The surface covered by this nanobody, on V-set and transmembrane domain-containing protein 1 from Caniformia, had two parts: a largely hydrophobic patch of strands and loops, and a partly helical stretch near the N-terminus. The structures and binding outcomes described here all came from computational prediction, and none was measured.

Target: MLTEFLSLLCLGLSLGFEDEKKNETLPKPSFSALSSLVVGYRGNVTLRCQSHFQNVTFMLGKLQDSRYRQEQRSTGHKAEFLLTHLEPKDAGMYFCAYKTMVSQEWSGESEYLQLKVRDVHDGHGAMEGKN

Starting nanobody: QVQLQESGGGLVQAGGSLRLSCTYSGQVGNIVRVGWFRQAPGKERETVATISRFLGTAQYADAVKGRFTISRDNAKDTVYLEMNSLKPEDTAVYYCASLGLLSARTSEINWGQGTQVTVSS

Here is the predicted structure of the unmutated complex.
Amino acid sequence: MLTEFLSLLCLGLSLGFEDEKKNETLPKPSFSALSSLVVGYRGNVTLRCQSHFQNVTFMLGKLQDSRYRQEQRSTGHKAEFLLTHLEPKDAGMYFCAYKTMVSQEWSGESEYLQLKVRDVHDGHGAMEGKN
Amino acid sequence: QVQLQESGGGLVQAGGSLRLSCTYSGQVGNIVRVGWFRQAPGKERETVATISRFLGTAQYADAVKGRFTISRDNAKDTVYLEMNSLKPEDTAVYYCASLGLLSARTSEINWGQGTQVTVSS
């Protein structure tokens, strides 16, 4: 069975959905969390986006909220997005991209990171399904 | 899961224009990219154009650059393919497809049923 997301992109077996993985002009950035992606109620996390280029504008986006957008201009190769006072509604799939000063074009989207935020009431998995 | 429905195909003379539409429904919030693909008889399916859901970044196969334009309307959950300067070589069944994320490491691809485009010389 194919590993659906990473294998398709890494092996070039993608059904044409990669952002031209051989486009070396604007390759997708790397994206990571500096701490756990499982965060307590009202907790914080820092997400780091890194590009191959300096002097770019980075953006942070969220899969299921197309209006969510944070931007940071960086003189170096990275931006760090500090997300604070997180609540369960802030959970979801985050990604980043960058835009150079020369191009009006965004890079490919990073890998997605799944952020989970505990509910104030959900300390011990008290759900009926024992999930 | 996402359901996709293409429309707008038909017969057109070489040099003509055609606009394809693809509407998608279901779990659309998970879609990261939507695209158009085509398959001519006896040939493998090939990418025509794709567009990212959030950034609107488009990519095109070399054979269609400058002639085809992909666009999307997020309010209508619809993606379009404007095809200009059509050639007989563009004759194919055109499929819309979506790439959606089920988790950080798990994705799915959903396909429409296709719409025929025939370009007569």
């Amino acid at each position: 069975m194919l590993t659906e997301f990473l294998s398709l992109l890494c092996l070039g077996l993608s059904l044409g959905f990669e952002d031209e993985k051989k486009n070396e002009t604007l390759p997708k950035p790397s994206f990571s969390a500096l701490s756990s992606l499982v965060v307590g109620y009202r907790g914080n996390v820092t997400l780091r986006c890194q590009s191959h280029f300096q002097n770019v504008t980075f953006m942070l986006g969220k899969l299921q909220d197309s209006r969510y957008r944070q931007e940071q201009r960086s003189t170096g190769h990275k931006a760090e997005f500090l997300l604070t006072h997180l609540e369960p509604k802030d959970a979801g799939m985050y990604f980043c991209a960058y835009k150079t000063m020369v191009s009006q074009e965004w890079s490919g989207e990073s890998e997605y990171l799944q952020l989970k935020v505990r509910d104030v009431h959900d300390g011990h998995g008290a759900m009926e399904g024992k999930n | 899961q996402v359901q996709l429905q293409e429309s707008g195909g038909g017969l057109v003379q070489a040099g003509g224009s055609l606009r394809l539409s693809c509407t998608y429904s279901g779990q659309v919030g998970n879609i990261v990219r939507v695209g158009w693909f085509r398959q001519a008889p006896g040939k493998e399916r090939e990418t025509v154009a794709t567009i990212s859901r959030f950034l609107g970044t488009a990519q095109y196969a070399d054979a269609v650059k400058g002639r085809f334009t992909i666009s999307r309307d997020n309010a209508k959950d619809t993606v379009y393919l404007e095809m200009n300067s059509l050639k007989p070589e563009d004759t194919a069944v055109y499929y819309c497809a979506s790439l959606g994320l089920l988790s950080a490491r798990t994705s799915e691809i959903n396909w429409g049923q296709g719409t025929q485009v025939t370009v007569s010389s």

Numbering runs sequentially along each chain, without an antibody scheme. At the start, the binder's CDR2 lay against target Leu63, Phe95 and Trp106, and CDR3 reached target Met93 and Tyr112. Side chains from the framework and all three CDRs surrounded target Phe17. Each variant was made from the baseline, the best design up to that point, and compared with it.

The first variant, S98R, replaced a CDR3 serine that only grazed target Phe17. It was predicted to impair binding. The variant could not be placed reliably on the target, perhaps because a long, charged arginine was hard to accommodate beside the aromatic ring.

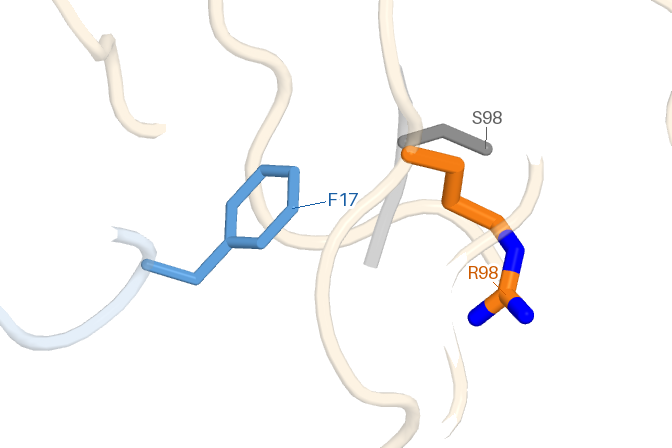
S98R laid onto the baseline pose near target Phe17, with the old side chain gray, the new one orange and target residues blue. Throughout, dashed lines are the polar contacts of just the one model drawn; the text counts only contacts that most of the models share.

L55W+S107F changed a CDR2 leucine resting against target Trp106 and Glu109, and a CDR3 serine that brushed target Leu8. The pair was inferior by the score. No dependable binding mode emerged, and either large ring could have crowded the interface.

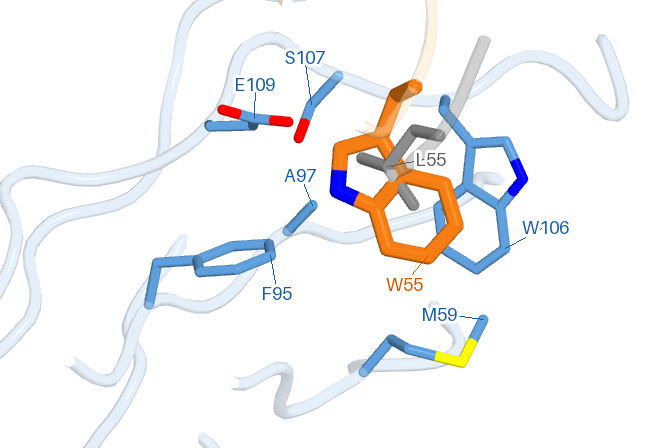
L55W with target Met59, Phe95, Trp106 and Glu109.

In CDR3, L99I altered a leucine that leaned on target Phe17. The mutation was predicted to be neutral and was not kept. Isoleucine made only a glancing contact with target Leu13, and the nanobody moved, taking binder Arg33 and Ile109 off Phe17 and binder Phe37 off target Leu15. The contacts do not explain why these losses cost so little.

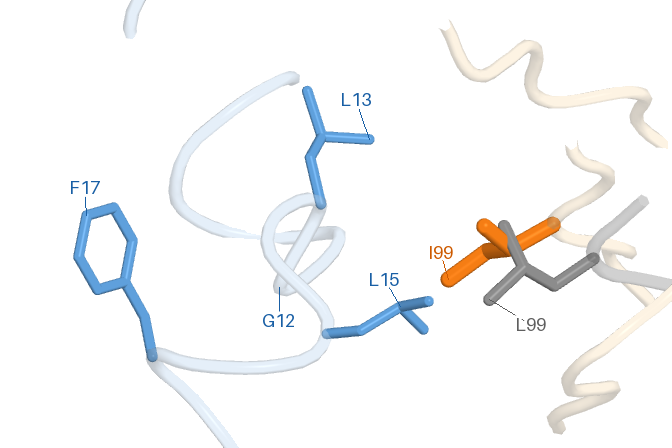
L99I with target Leu13, Leu15 and Phe17.

F54Y+R105S combined a CDR2 phenylalanine lying against target Leu63, Ser66 and Phe95 with a CDR3 arginine that had no persistent partner. The score was essentially unchanged, so the baseline stayed. Tyr54 kept those contacts and added a hydrogen bond to the target's Gln64 backbone, while Ser105 remained unengaged. As the nanobody repositioned, its Ile109 reached target Leu8, but its Arg33 and Phe37 left target Phe17, and Phe37 also left Leu15. Gains and losses may have cancelled.

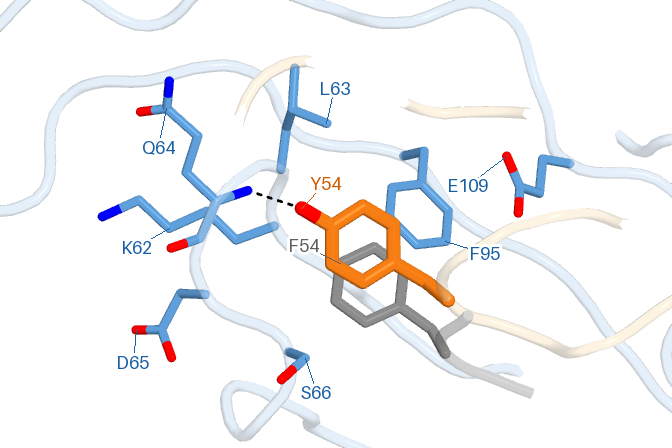
F54Y with target Leu63, Gln64, Ser66 and Phe95.

A104I enlarged a CDR3 alanine that lightly touched target Met93, Tyr112 and Gln114. This was predicted to be neutral, and alanine was retained. Isoleucine settled against target Tyr112 and Leu113, suggesting that extra bulk could fit here without bringing any benefit.

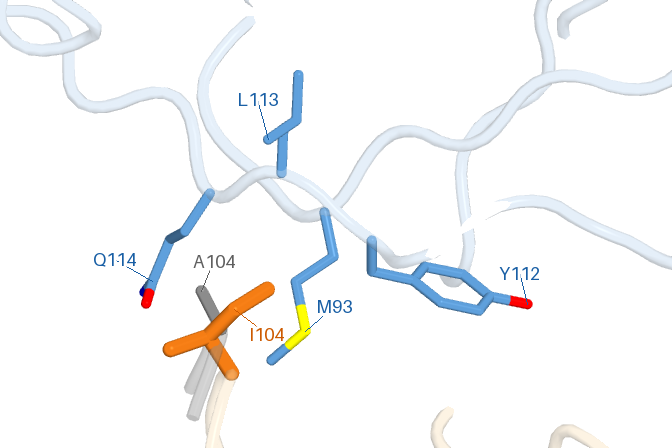
A104I with target Met93, Tyr112, Leu113 and Gln114.

L55W was then tried alone, again replacing the leucine beside target Trp106 and Glu109. It was predicted to destabilize the complex. The binding geometry was again uncertain, so tryptophan was enough to cause trouble without S107F, probably by outgrowing the available space.

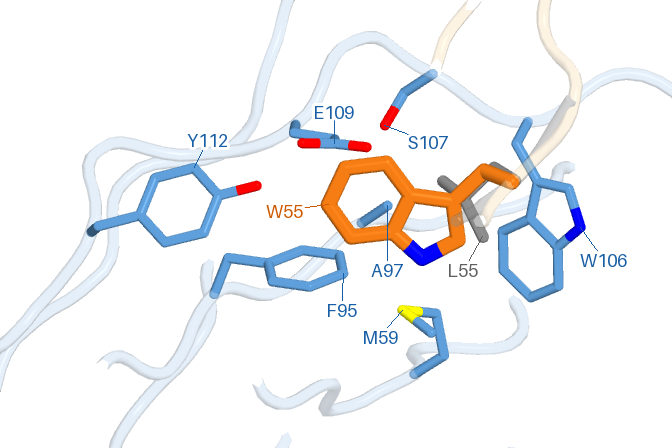
L55W laid onto the baseline pose, with target Met59, Phe95, Trp106 and Glu109.

S52A+L55D changed the same leucine together with a CDR2 serine at the fringe of target Glu109. The combination was predicted to be deleterious. It yielded no trustworthy complex. Aspartate would have put a negative charge near Glu109 and removed a hydrophobic contact, although the lost serine hydroxyl may also have mattered.

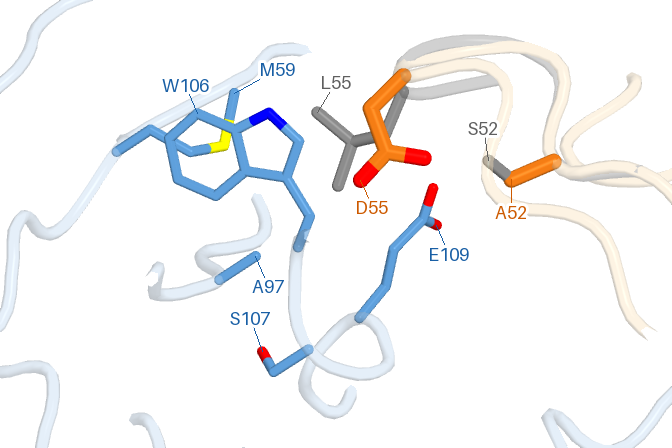
S52A+L55D laid onto the baseline pose, with target Trp106 and Glu109.

A104P returned to the CDR3 alanine that skimmed target Met93, Tyr112 and Gln114. This variant was superior by the score and became the baseline. Proline made firm contact with all three residues. Its compact ring seems to have fitted the site better than the branched isoleucine, and it may also have stiffened the loop in a useful shape.

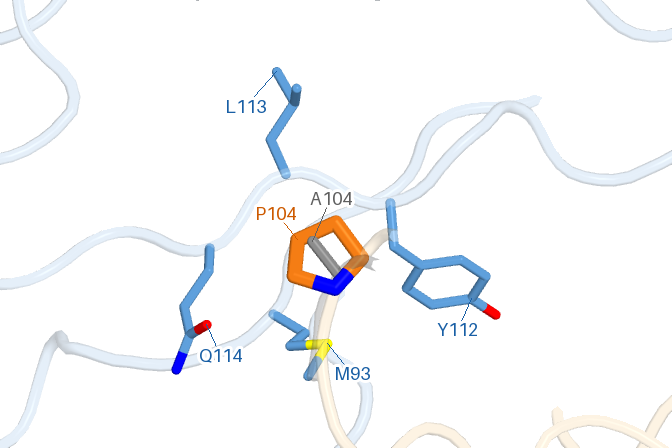
A104P with target Met93, Tyr112 and Gln114.

L99K put lysine in place of the CDR3 leucine on target Phe17. It was predicted to improve binding and was carried forward. Lysine still touched Phe17, presumably through its aliphatic stem. The nanobody also adjusted its position, so that framework Phe37 met target Gly16 and framework Thr47 formed a hydrogen bond to that glycine's backbone. Any benefit may have come through this reseating, since no salt bridge appeared.

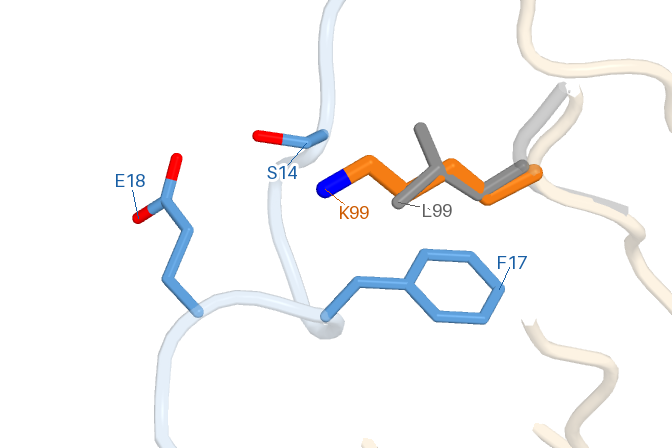
L99K with target Ser14, Phe17 and Glu18.

L55N+Q59H changed two CDR2 residues, the leucine against target Trp106 and Glu109 and a glutamine that now lay on target Glu20 and hydrogen-bonded to its backbone. The pair was predicted to impair binding severely. No convincing arrangement of the two proteins was found. Losing the leucine's hydrophobic surface was a plausible cause, but the histidine's share could not be separated.

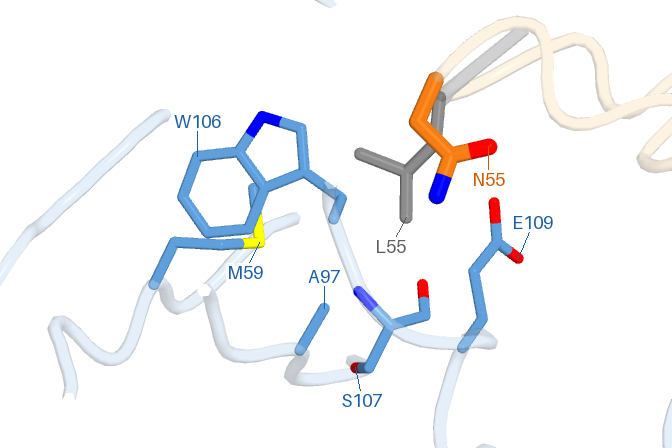
L55N laid onto the baseline pose, with target Met59, Trp106 and Glu109.

V32L+P104L replaced a CDR1 valine touching target Tyr112 and the proline seated on target Met93, Tyr112 and Gln114. The variant was far inferior by the score. Leu32 reached target Leu63 as well as Tyr112, but Leu104 held only Met93. Binder Arg53 gained a hydrogen bond to the Leu63 backbone, while binder Thr47 lost its bond to target Gly16. Giving up the proline's fit probably contributed, though Leu32 could also have been responsible.

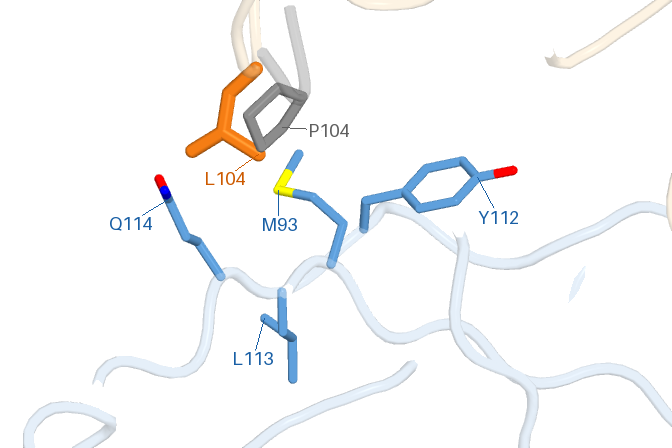
P104L with target Met93, Tyr112 and Gln114.

P104M changed only that proline, with its contacts to target Met93, Tyr112 and Gln114. It was predicted to be deleterious. Methionine kept Met93 and Gln114 but exchanged Tyr112 for target Leu113. A long, flexible side chain evidently offered less than a rigid ring that reached all three of the original partners.

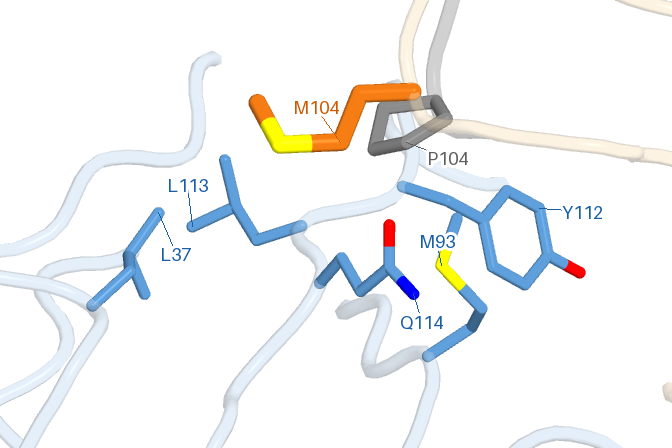
P104M with target Met93, Tyr112, Leu113 and Gln114.

Further along CDR3, I109P replaced an isoleucine in contact with target Ser14 and Phe17. It was predicted to destabilize the complex greatly. The nanobody no longer had a well-defined position. Proline may have both withdrawn hydrophobic cover from Phe17 and distorted the backbone at the base of the loop.

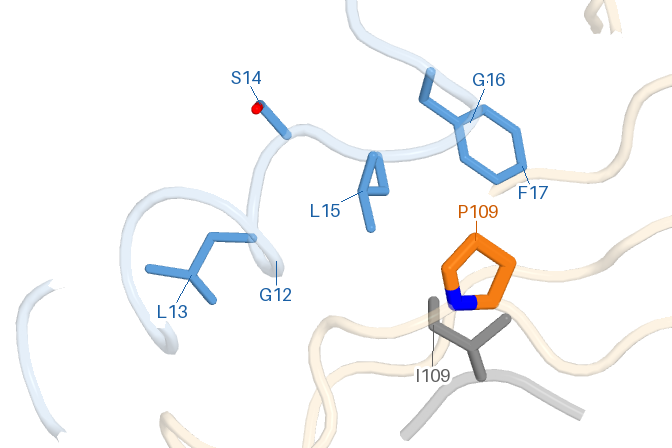
I109P laid out with target Ser14, Gly16 and Phe17.

F54I exchanged the CDR2 phenylalanine, by then touching target Ser66 and Phe95, for an aliphatic residue. The mutation was predicted to be beneficial and joined the baseline. Isoleucine lay against target Leu63 and Phe95. Nearby, binder Ser52 hydrogen-bonded to target Glu109, binder Arg53 bonded to the Leu63 backbone, and binder Leu55 reached target Met59. The smaller side chain may have let the whole loop sit closer than phenylalanine or tyrosine allowed.

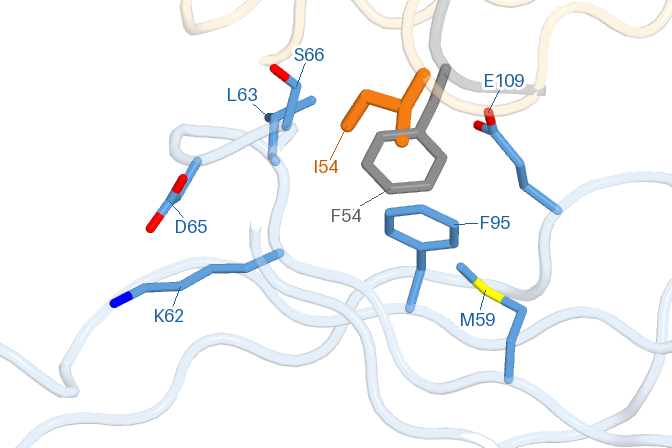
F54I with target Met59, Leu63, Ser66, Phe95 and Glu109.

T57V+R105S altered a CDR2 threonine hydrogen-bonded to the backbone of target Trp106 and a CDR3 arginine that now formed a salt bridge with target Glu111. The pair was predicted to stabilize the complex, and both mutations were kept. Val57 made a nonpolar contact with Trp106, while Ser105 had no lasting partner. Binder Ser52 lost its bond to target Glu109, and binder Leu55 drew away from target Ala97 and Glu109. Hydrophobic contact with the tryptophan may have outweighed these losses, but neither mutation was tested alone.

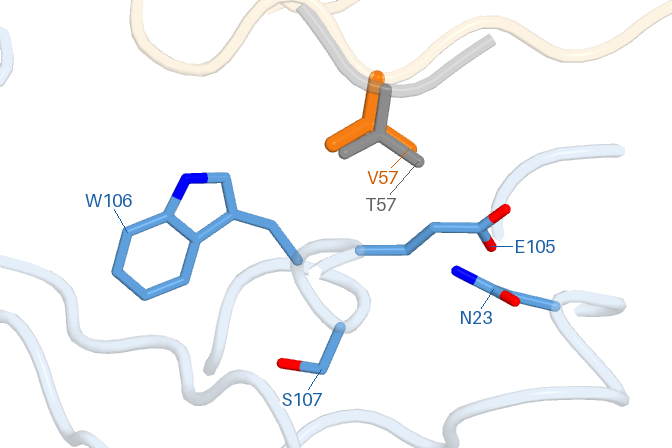
T57V with target Glu105, Trp106 and Ser107.

V57A shortened the valine that rested on target Trp106. It was inferior by the score. Alanine scarcely reached the tryptophan and binder Thr47 lost its bond to target Gly16, although binder Ser52 and Leu55 regained target Glu109. This suggested that covering Trp106 was worth more than engaging the glutamate.

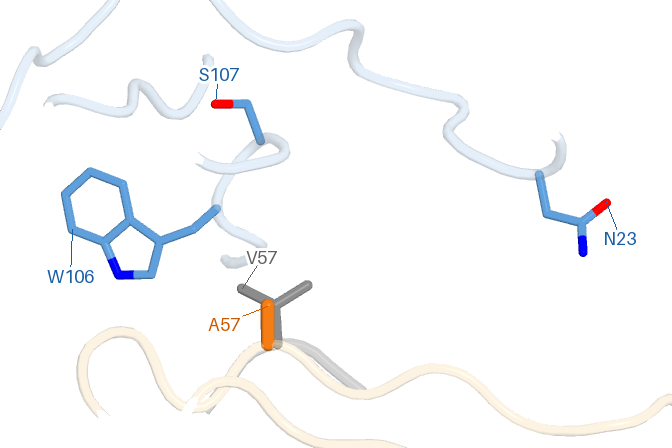
V57A with target Trp106 and Ser107.

K99L restored leucine in place of the CDR3 lysine lying on target Phe17. The reversion was predicted to be neutral, and lysine stayed. Leucine also contacted Phe17, while the nanobody moved and its Phe37 and Thr47 lost their hold on target Gly16. The framework contacts thus followed the lysine, but its earlier advantage was not reproduced in this background, and the contacts do not show why.

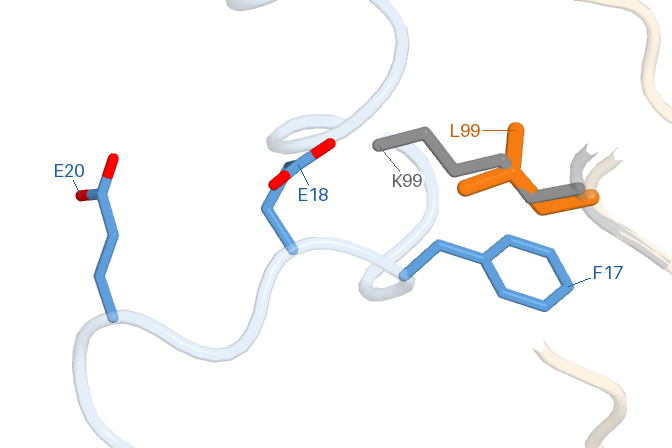
K99L with target Phe17, Glu18 and Glu20.

The best design overall carried F54I+T57V+L99K+P104 in place of the corresponding starting residues, together with R105S, the proline having come from A104P. It was far superior to the starting nanobody by the score, and its interface was predicted with confidence.

Final nanobody: QVQLQESGGGLVQAGGSLRLSCTYSGQVGNIVRVGWFRQAPGKERETVATISRILGVAQYADAVKGRFTISRDNAKDTVYLEMNSLKPEDTAVYYCASKGLLSPSTSEINWGQGTQVTVSS

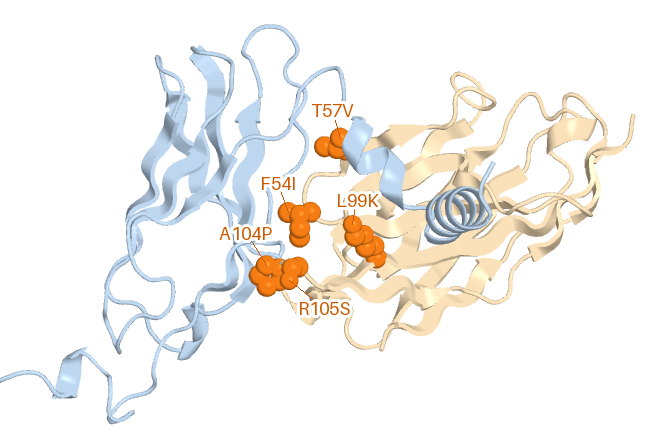
The final complex, with the target pale blue, the binder pale orange and the side chains that differ from the start shown as orange spheres.

For this target, the predictions favored hydrophobic side chains of moderate size on the strand-and-loop patch. In CDR2, that meant isoleucine at 54 against target Phe95, leucine at 55 among target Met59, Phe95 and Trp106, and valine at 57 on Trp106. In CDR3, they favored proline at 104 against target Met93, Tyr112 and Gln114, with binder Val32 and Leu101 covering target Leu63 and Tyr112 alongside it.

The other anchor was target Phe17, enclosed by binder Arg33, Phe37, Thr50, Ala97, Lys99 and Ile109. Position 99 accepted lysine, leucine or isoleucine, with only an inconsistent preference for lysine. Hydrogen bonds from binder Asn30, Thr47 and Arg53 to target Gln64, Gly16 and Leu63 completed the modelled interface, whereas polar contacts with target Glu109 and Glu111 appeared dispensable.

The predictions argued against tryptophan at binder position 55, alanine at 57, arginine at 98, methionine at 104 and proline at 109. Polar residues at 55 and leucine at 104 also looked unfavorable, although they were seen only alongside other mutations.